Engineering an antibody Fv against a bacterial DUF3842 family protein

Target, the DUF3842 family protein: MNIGVIDGMGGGLGSQIIESLKKEIDDSVKIIALGVNSGATMNMIRAGAHKGATGENAIKVSVGDLDIITGPLGIIIPNSMMGEITPGVAEAVASCRGKKFLLCINQPHVELIDVENKPVSVLIKELVQRIKDYIKSKTC

Starting Fv: VH: EVQLVESGGGLVQPGGSLRLSCAASGFTFSDSEIHWVRQAPGKGLEWVAYIDLVYGVTYYADSVKGRFTISADTSKNTAYLQMNSLRAEDTAVYYCARDDAYSWSFDLDYWGQGTLVTVSS VL: DIQMTQSPSSLSASVGDRVTITCRASQSIGSDLAWYQQKPGKAPKLLIYSASSLQSGVPSRFSGSRSGTDFTLTISSLQPEDFATYYCQQALPKPLTFGQGTKVEIK

The two are predicted to dock like this:
């Protein structure tokens, strides 16, 4: 079971997701850090990811290996994160076979209707619980 | 030809310190992951620590955390294991090993010859 | 931590014998398991990675297989140079863990 955590910028949200996953998910589940820049990848590995890779081509190739994909909503929105999420990355992530569990964080020029605004810490707890339930449903 | 050569082993008293070196050649050291694995006399293998040289990230076994520090000097193609507050149970042959950088799993494809550390009064 | 339970701890065999060594993971590790050979006074040598993939330069008489959390190393026709200790290793998240080893001795 491979979980890919995809993030840009400083990797802060991805790192928080990984820290929570490491507390709640079985150690046998592989957590792969996929940063759009090397700083994001480094911070996510420091947070507990198993291994990582950096950049558009690495992400595009690696998403085929993933059963679960998680990170901020922007990873499937072209030109998000100040342009760090290229159209190619967004397409590859959105189109891959892995199930996406994405944080609904405010994005420029995007409004999600009927979504309750919650603190990031609450969203991450809910995200991790949904991932736990999904893993359990696939291993039984 | 991939080679890893450990050095710096020896006899040390309990509570003492020792620094092991792992000199690497035949591959791109700065793109690699280097592990330390130890083997107590007549015993099995125990993983100790690793360093990811691309991202500068380190991890340690609970038995050595806080006492051992893994580091590297990419200009010298050398990894290090600084061992402090040594205990009798740290007595072992210490191997350095390379992890395959293109795998999502930890497969130690090349190993050094080992260096013996003896912690005794 | 993932425990690897290896069996048998030792075995005696003759040249030409088929030898089977098993390793069980305490929880699912997929196919992320490696096998190593260690001769006395020497470092371990990688034989099998990803449960069944043969490392370059390893003779084809070595093979690996997986059934759930049970992993098997098979030597189809034991040779004189195969008398050694064999270790499995889970290749998943840290800490990395090894089986206790299986010593293969001449009968």

The site centers on the target's strand residues K30 and K51, along with nearby loops and a helix carrying T41, M42 and I45. CDR-H3 lies over the strands, CDR-H2 meets the helix, and VL covers K30 and the loop before it.

Numbering is sequential along each chain. Binder residues are marked VH or VL, and unmarked residues belong to the target. All structures and binding effects are model predictions, so experiments could show something different.

1. The candidate changes VL S to N at position 31 and VL P to E at position 93. Predicted affinity increases, and it becomes the parent. VL P93 rests against D27, whereas the glutamate hydrogen bonds to H50. VH W104 gains a backbone bond to K30, while VH Y59 and VL K94 lose bonds to the target backbone. VL position 31 has no lasting contact either way, so the glutamate is the likelier contributor, though it is not tested alone.

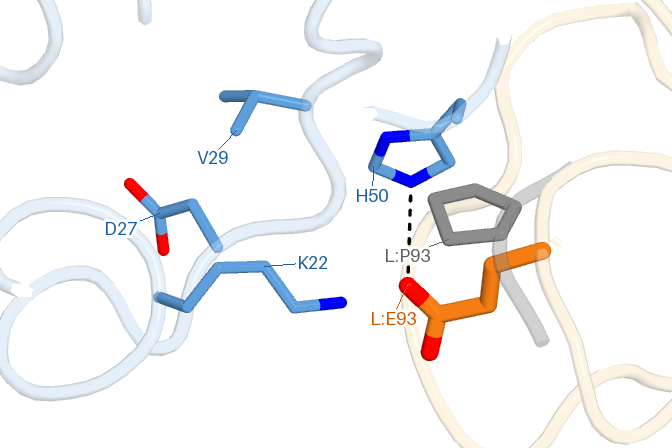
VL P to E at position 93, with the old side chain gray, the new one orange, and target K22, D27, V29 and H50 blue. Here and below, any dashes link polar atoms that lie close in one sampled model; the discussion ignores those that don't recur across predictions.

2. With VH Y to R at position 55 and VL I to F at position 29, predicted affinity decreases sharply. The parent's VH Y55 lies against S38, T41, M42 and I45 and hydrogen bonds to T54, while VL I29 only grazes S28. The candidate cannot be placed reliably, so its contacts are unknown. Arginine may be a poor substitute for a ring on this fairly nonpolar patch.

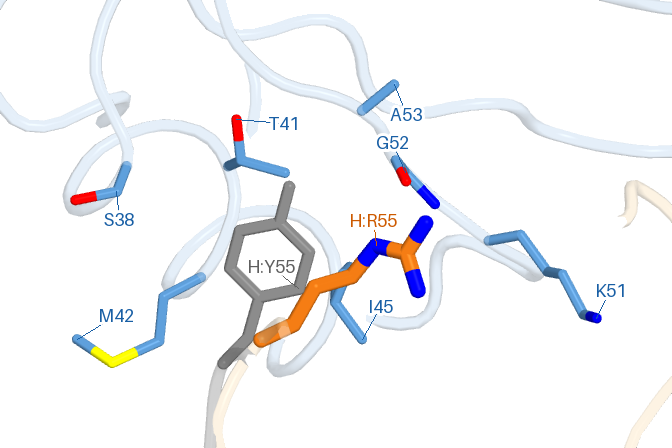
VH Y to R at position 55, laid onto the parent's pose beside target S38, T41, M42 and I45.

3. Changing VH D to N at position 99 and VL L to F at position 92 increases predicted affinity, and both mutations carry forward. VH N99 hydrogen bonds to K51 in place of a salt bridge. VL L92 touches K30 and H50, whereas the phenylalanine covers S28, V29 and K30. VH W104 also trades its K51 and G52 contacts and its D65 hydrogen bond for packing against N2, D65 and L66. Better packing may explain the gain, but neither mutation is isolated.

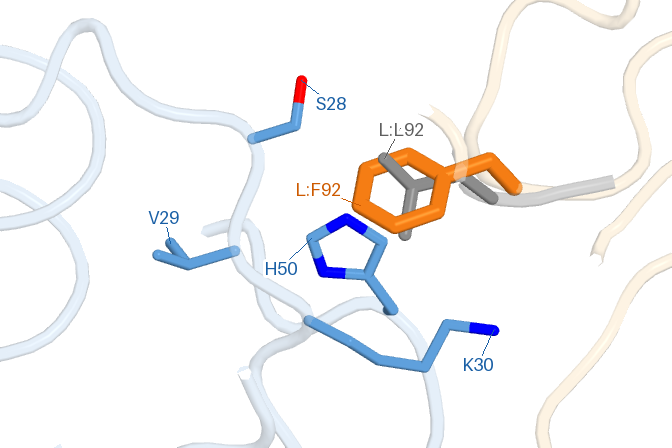
VL L to F at position 92, with target S28, V29, K30 and H50.

4. This candidate carries VH Y to Q at position 55 and VL F to H at position 92. There is a large decrease in predicted affinity. VH Q55 bonds to T54 and the G52 backbone but loses S38 and M42. VL H92 gains a bond to the D27 backbone and gives up V29. The new polar contacts apparently cannot replace the lost packing.

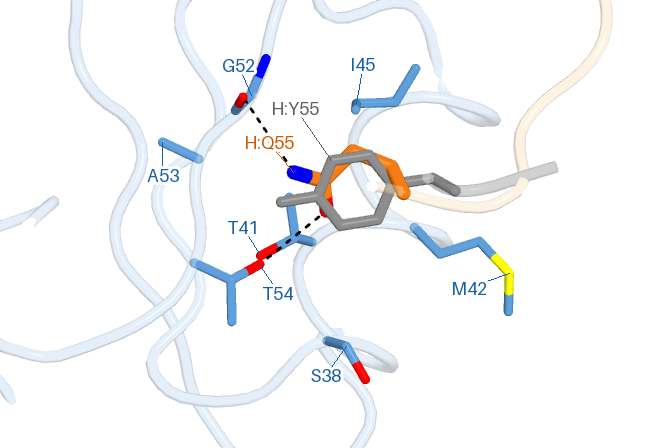
VH Y to Q at position 55, with target S38, T41, M42, I45 and T54.

5. In VH, S to E at position 103 and S to Q at position 105 leave predicted affinity about the same, so the parent stays. VH E103 keeps the backbone hydrogen bond to K51, which needs no particular side chain. VH Q105 loses the equivalent bond and only brushes K30 and K51, at no evident net cost.

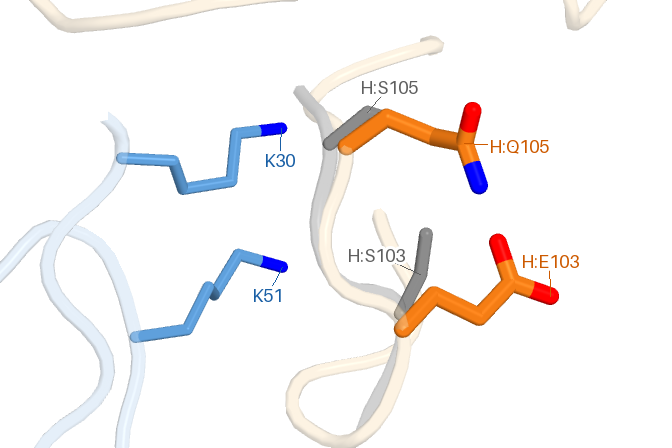
VH S to E at position 103 and S to Q at position 105, with target K30 and K51.

6. Next come VH N to D at position 99 and VL E to K at position 93. Predicted affinity decreases greatly. VH D99 restores the salt bridge to K51, and VL K93 exchanges the H50 hydrogen bond for a salt bridge to D27. However, VH D100 loses its backbone bond to K51, and VH W104 shifts away from N2 and L66. These losses may outweigh the charge pairs, which often contribute little when exposed to water.

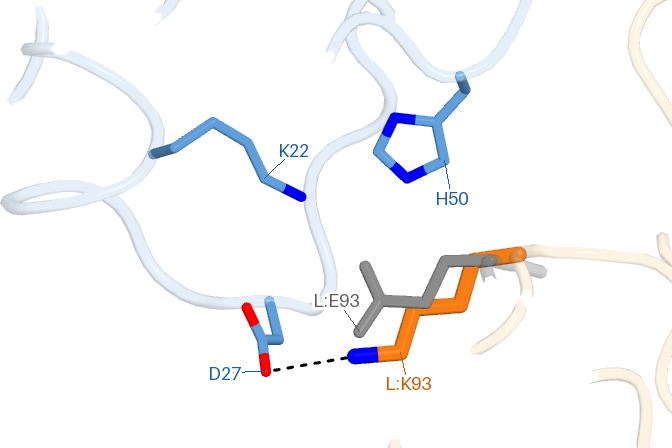
VL E to K at position 93, with target K22, D27 and H50.

7. VH E to Q at position 33, paired with VH V to A at position 57, decreases predicted affinity. The salt bridge from VH E33 in CDR-H1 to K51 fades to a marginal contact. VH V57 leans on I45 and R46, while the shorter alanine scarcely reaches I45. Either loss could be responsible.

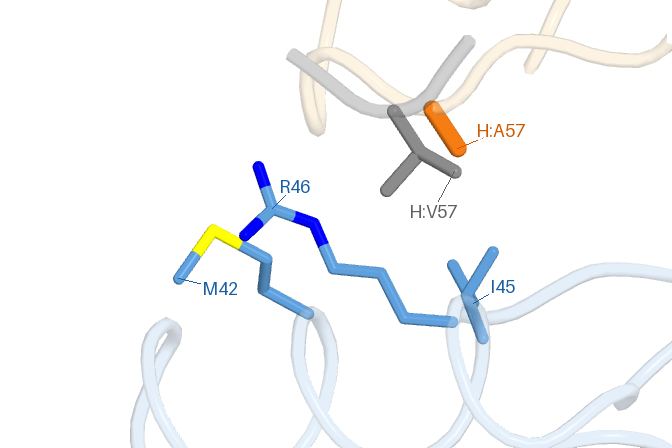
VH V to A at position 57, with target M42, I45 and R46.

8. The mutations are VH F to D at position 106 and VL D to Q at position 32, and predicted affinity decreases steeply. VH D106 forms a salt bridge to K51 where the ring had packed against H50 and K51. VL Q32 reduces the K30 salt bridge to a hydrogen bond. VL K94 also ends up near K51, where like charges may repel.

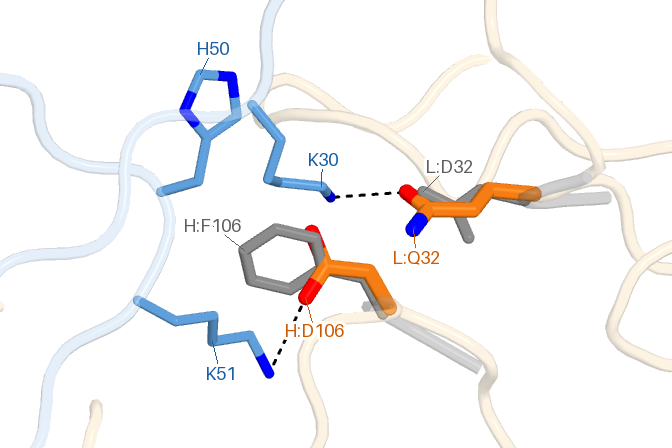
VH F to D at position 106 and VL D to Q at position 32, with target K30, H50 and K51.

9. For VH Y to F at position 55 with VL F to L at position 92, predicted affinity decreases. VH F55 still lies against the helix but has no hydroxyl to bond with T54. VL L92 touches H50 instead of V29. The hydroxyl, the larger VL side chain, or both seem to matter.

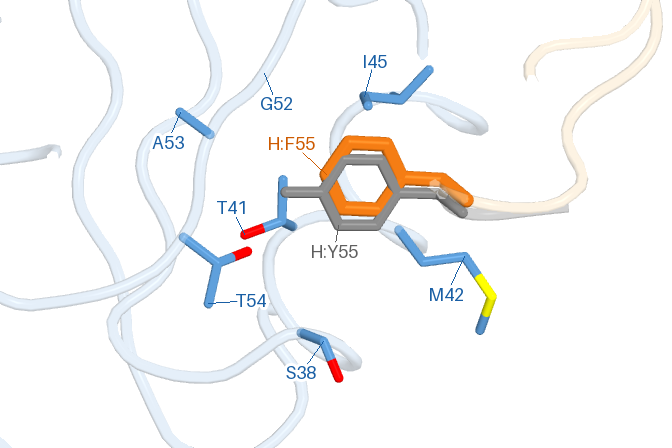
VH Y to F at position 55, with target T41, M42, I45 and T54.

10. Here VH takes Y to W at position 50 and S to I at position 103. The result is a decrease in predicted affinity. Either ring at VH position 50 only skims I45, and VH I103 retains the backbone bond to K51. VH W104 loses N2, but the contacts offer no clear explanation.

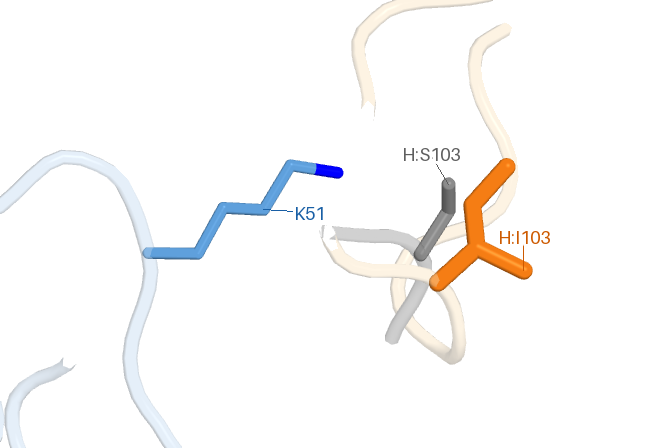
VH S to I at position 103, with target K51.

11. Combining VH V to H at position 57 with VH N to D at position 99 sharply decreases predicted affinity. In the parent, the valine meets I45 and R46 and the asparagine bonds to K51. No dependable pose emerges for the candidate. Histidine might crowd the helix, though VH D99 is also shared with candidate 6.

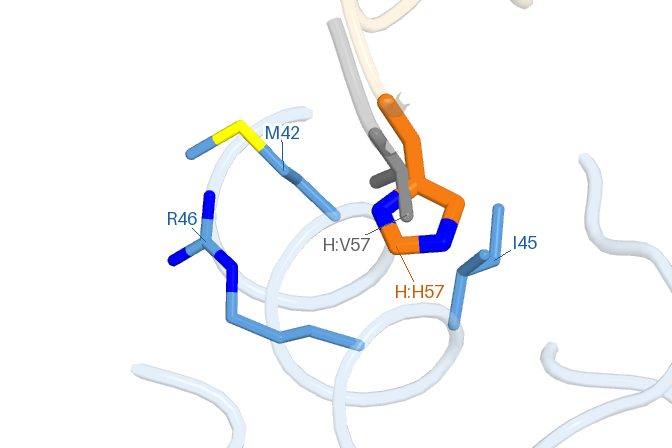
VH V to H at position 57, with target M42, I45 and R46.

12. The candidate has VH W to Y at position 104 and VL D to W at position 32. Predicted affinity decreases by a wide margin. VH W104 spans N2, I32, S62, D65 and L66, while the smaller tyrosine keeps only I32 and the backbone bond to K30. VL W32 rests against K30 without pairing its charge, and VL bonds to S28 and H50 disappear. Both mutations plausibly contribute.

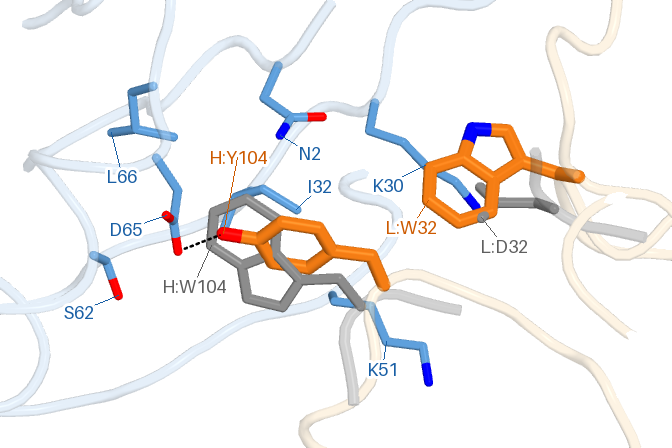
VH W to Y at position 104 and VL D to W at position 32, with target N2, K30, I32, S62, D65 and L66.

13. With VH S to A at position 105 and VL K to S at position 94, predicted affinity decreases. VH A105 preserves the backbone bond to K51, and VL S94 loses only the lysine's glancing contacts with I45, A49 and H50. Such small changes leave the cause unclear.

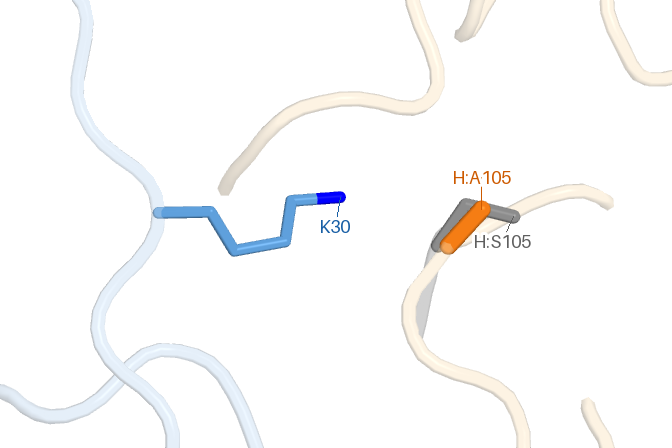
VH S to A at position 105, with target K30.

14. VH S to T at position 105 and VL D to S at position 32 together decrease predicted affinity. The threonine keeps the backbone bond to K51, while VL S32 offers K30 a hydrogen bond instead of a salt bridge. As in candidates 8 and 12, the missing charge is a reasonable suspect.

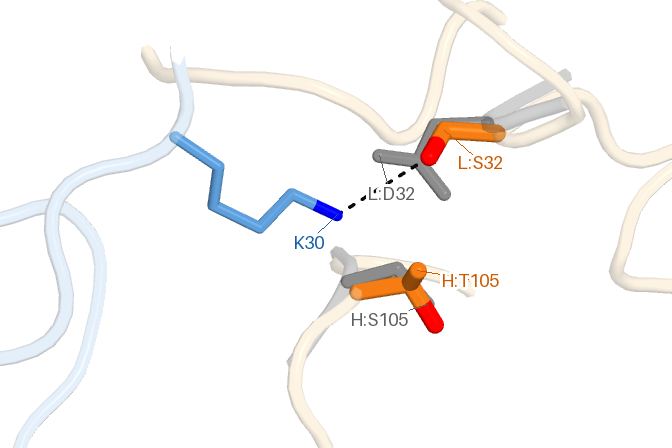
VH S to T at position 105 and VL D to S at position 32, with target K30.

15. This pairing is VH S to D at position 105 and VL K to L at position 94. Predicted affinity decreases. VH D105 adds a salt bridge to K30, but VH D100 loses its backbone bond to K51 and VH W104 loses N2 and L66, echoing candidate 6. VL L94 makes no persistent contact. The new charge pair may come at the expense of CDR-H3's fit.

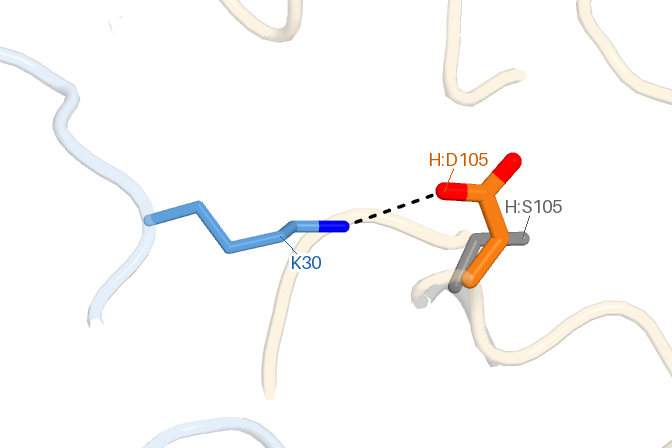
VH S to D at position 105, with target K30.

16. In VH, D to N at position 52 and Y to D at position 102 increase predicted affinity, and both are kept. VH N52 loses a faint contact with I45, and VH position 102 has no stable contact before or after. Direct contacts do not explain the gain, although moving negative charge into CDR-H3 might suit the target's lysines at longer range.

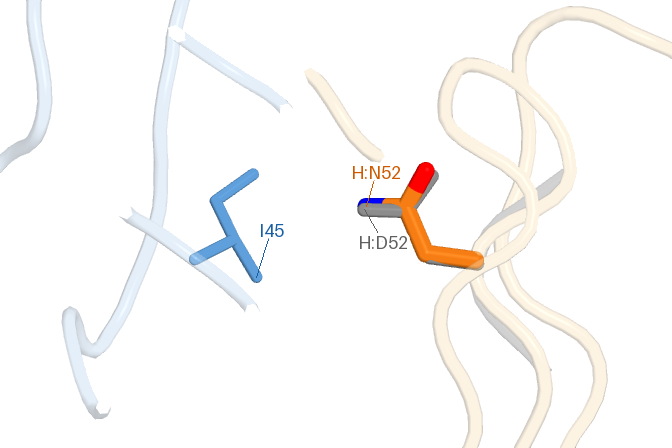
VH D to N at position 52, with target I45.

The best design is candidate 16, which includes the mutations of candidates 1 and 3. Its interface is confidently modelled, and its predicted affinity is far above that of the starting Fv.

Final Fv: VH: EVQLVESGGGLVQPGGSLRLSCAASGFTFSDSEIHWVRQAPGKGLEWVAYINLVYGVTYYADSVKGRFTISADTSKNTAYLQMNSLRAEDTAVYYCARNDADSWSFDLDYWGQGTLVTVSS VL: DIQMTQSPSSLSASVGDRVTITCRASQSIGNDLAWYQQKPGKAPKLLIYSASSLQSGVPSRFSGSRSGTDFTLTISSLQPEDFATYYCQQAFEKPLTFGQGTKVEIK

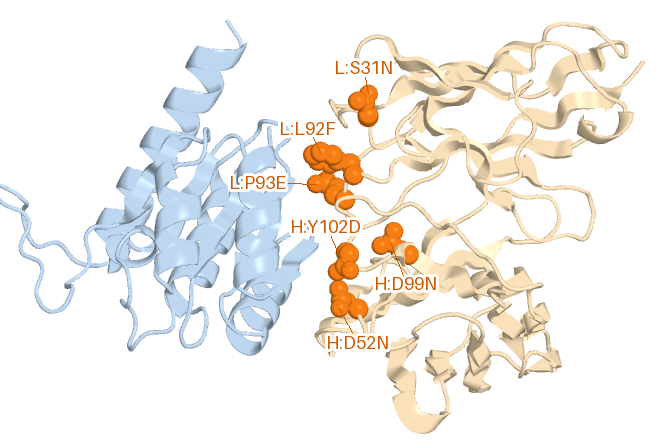
The final complex, with the target pale blue, the binder pale orange, and side chains that differ from the start as orange spheres.

Against this target, the predictions favor aromatic packing around well-placed polar contacts. They prefer tyrosine at VH 55 for the helix and T54, tryptophan at VH 104 for the patch around I32 and L66, and phenylalanines at VL 92 for S28 to K30 and at VH 106 for K51. A compact nonpolar VH V57 suits I45.

For polar partners, they favor acidic VL D32 for K30, VL E93 for H50, and acidic VH E33 with neutral VH N99 and the CDR-H3 backbone for K51. They disfavor shrinking the aromatics, removing those acids, or adding salt bridges at the cost of packing and backbone bonds. Because the mutations come in pairs, each single-position preference remains an inference.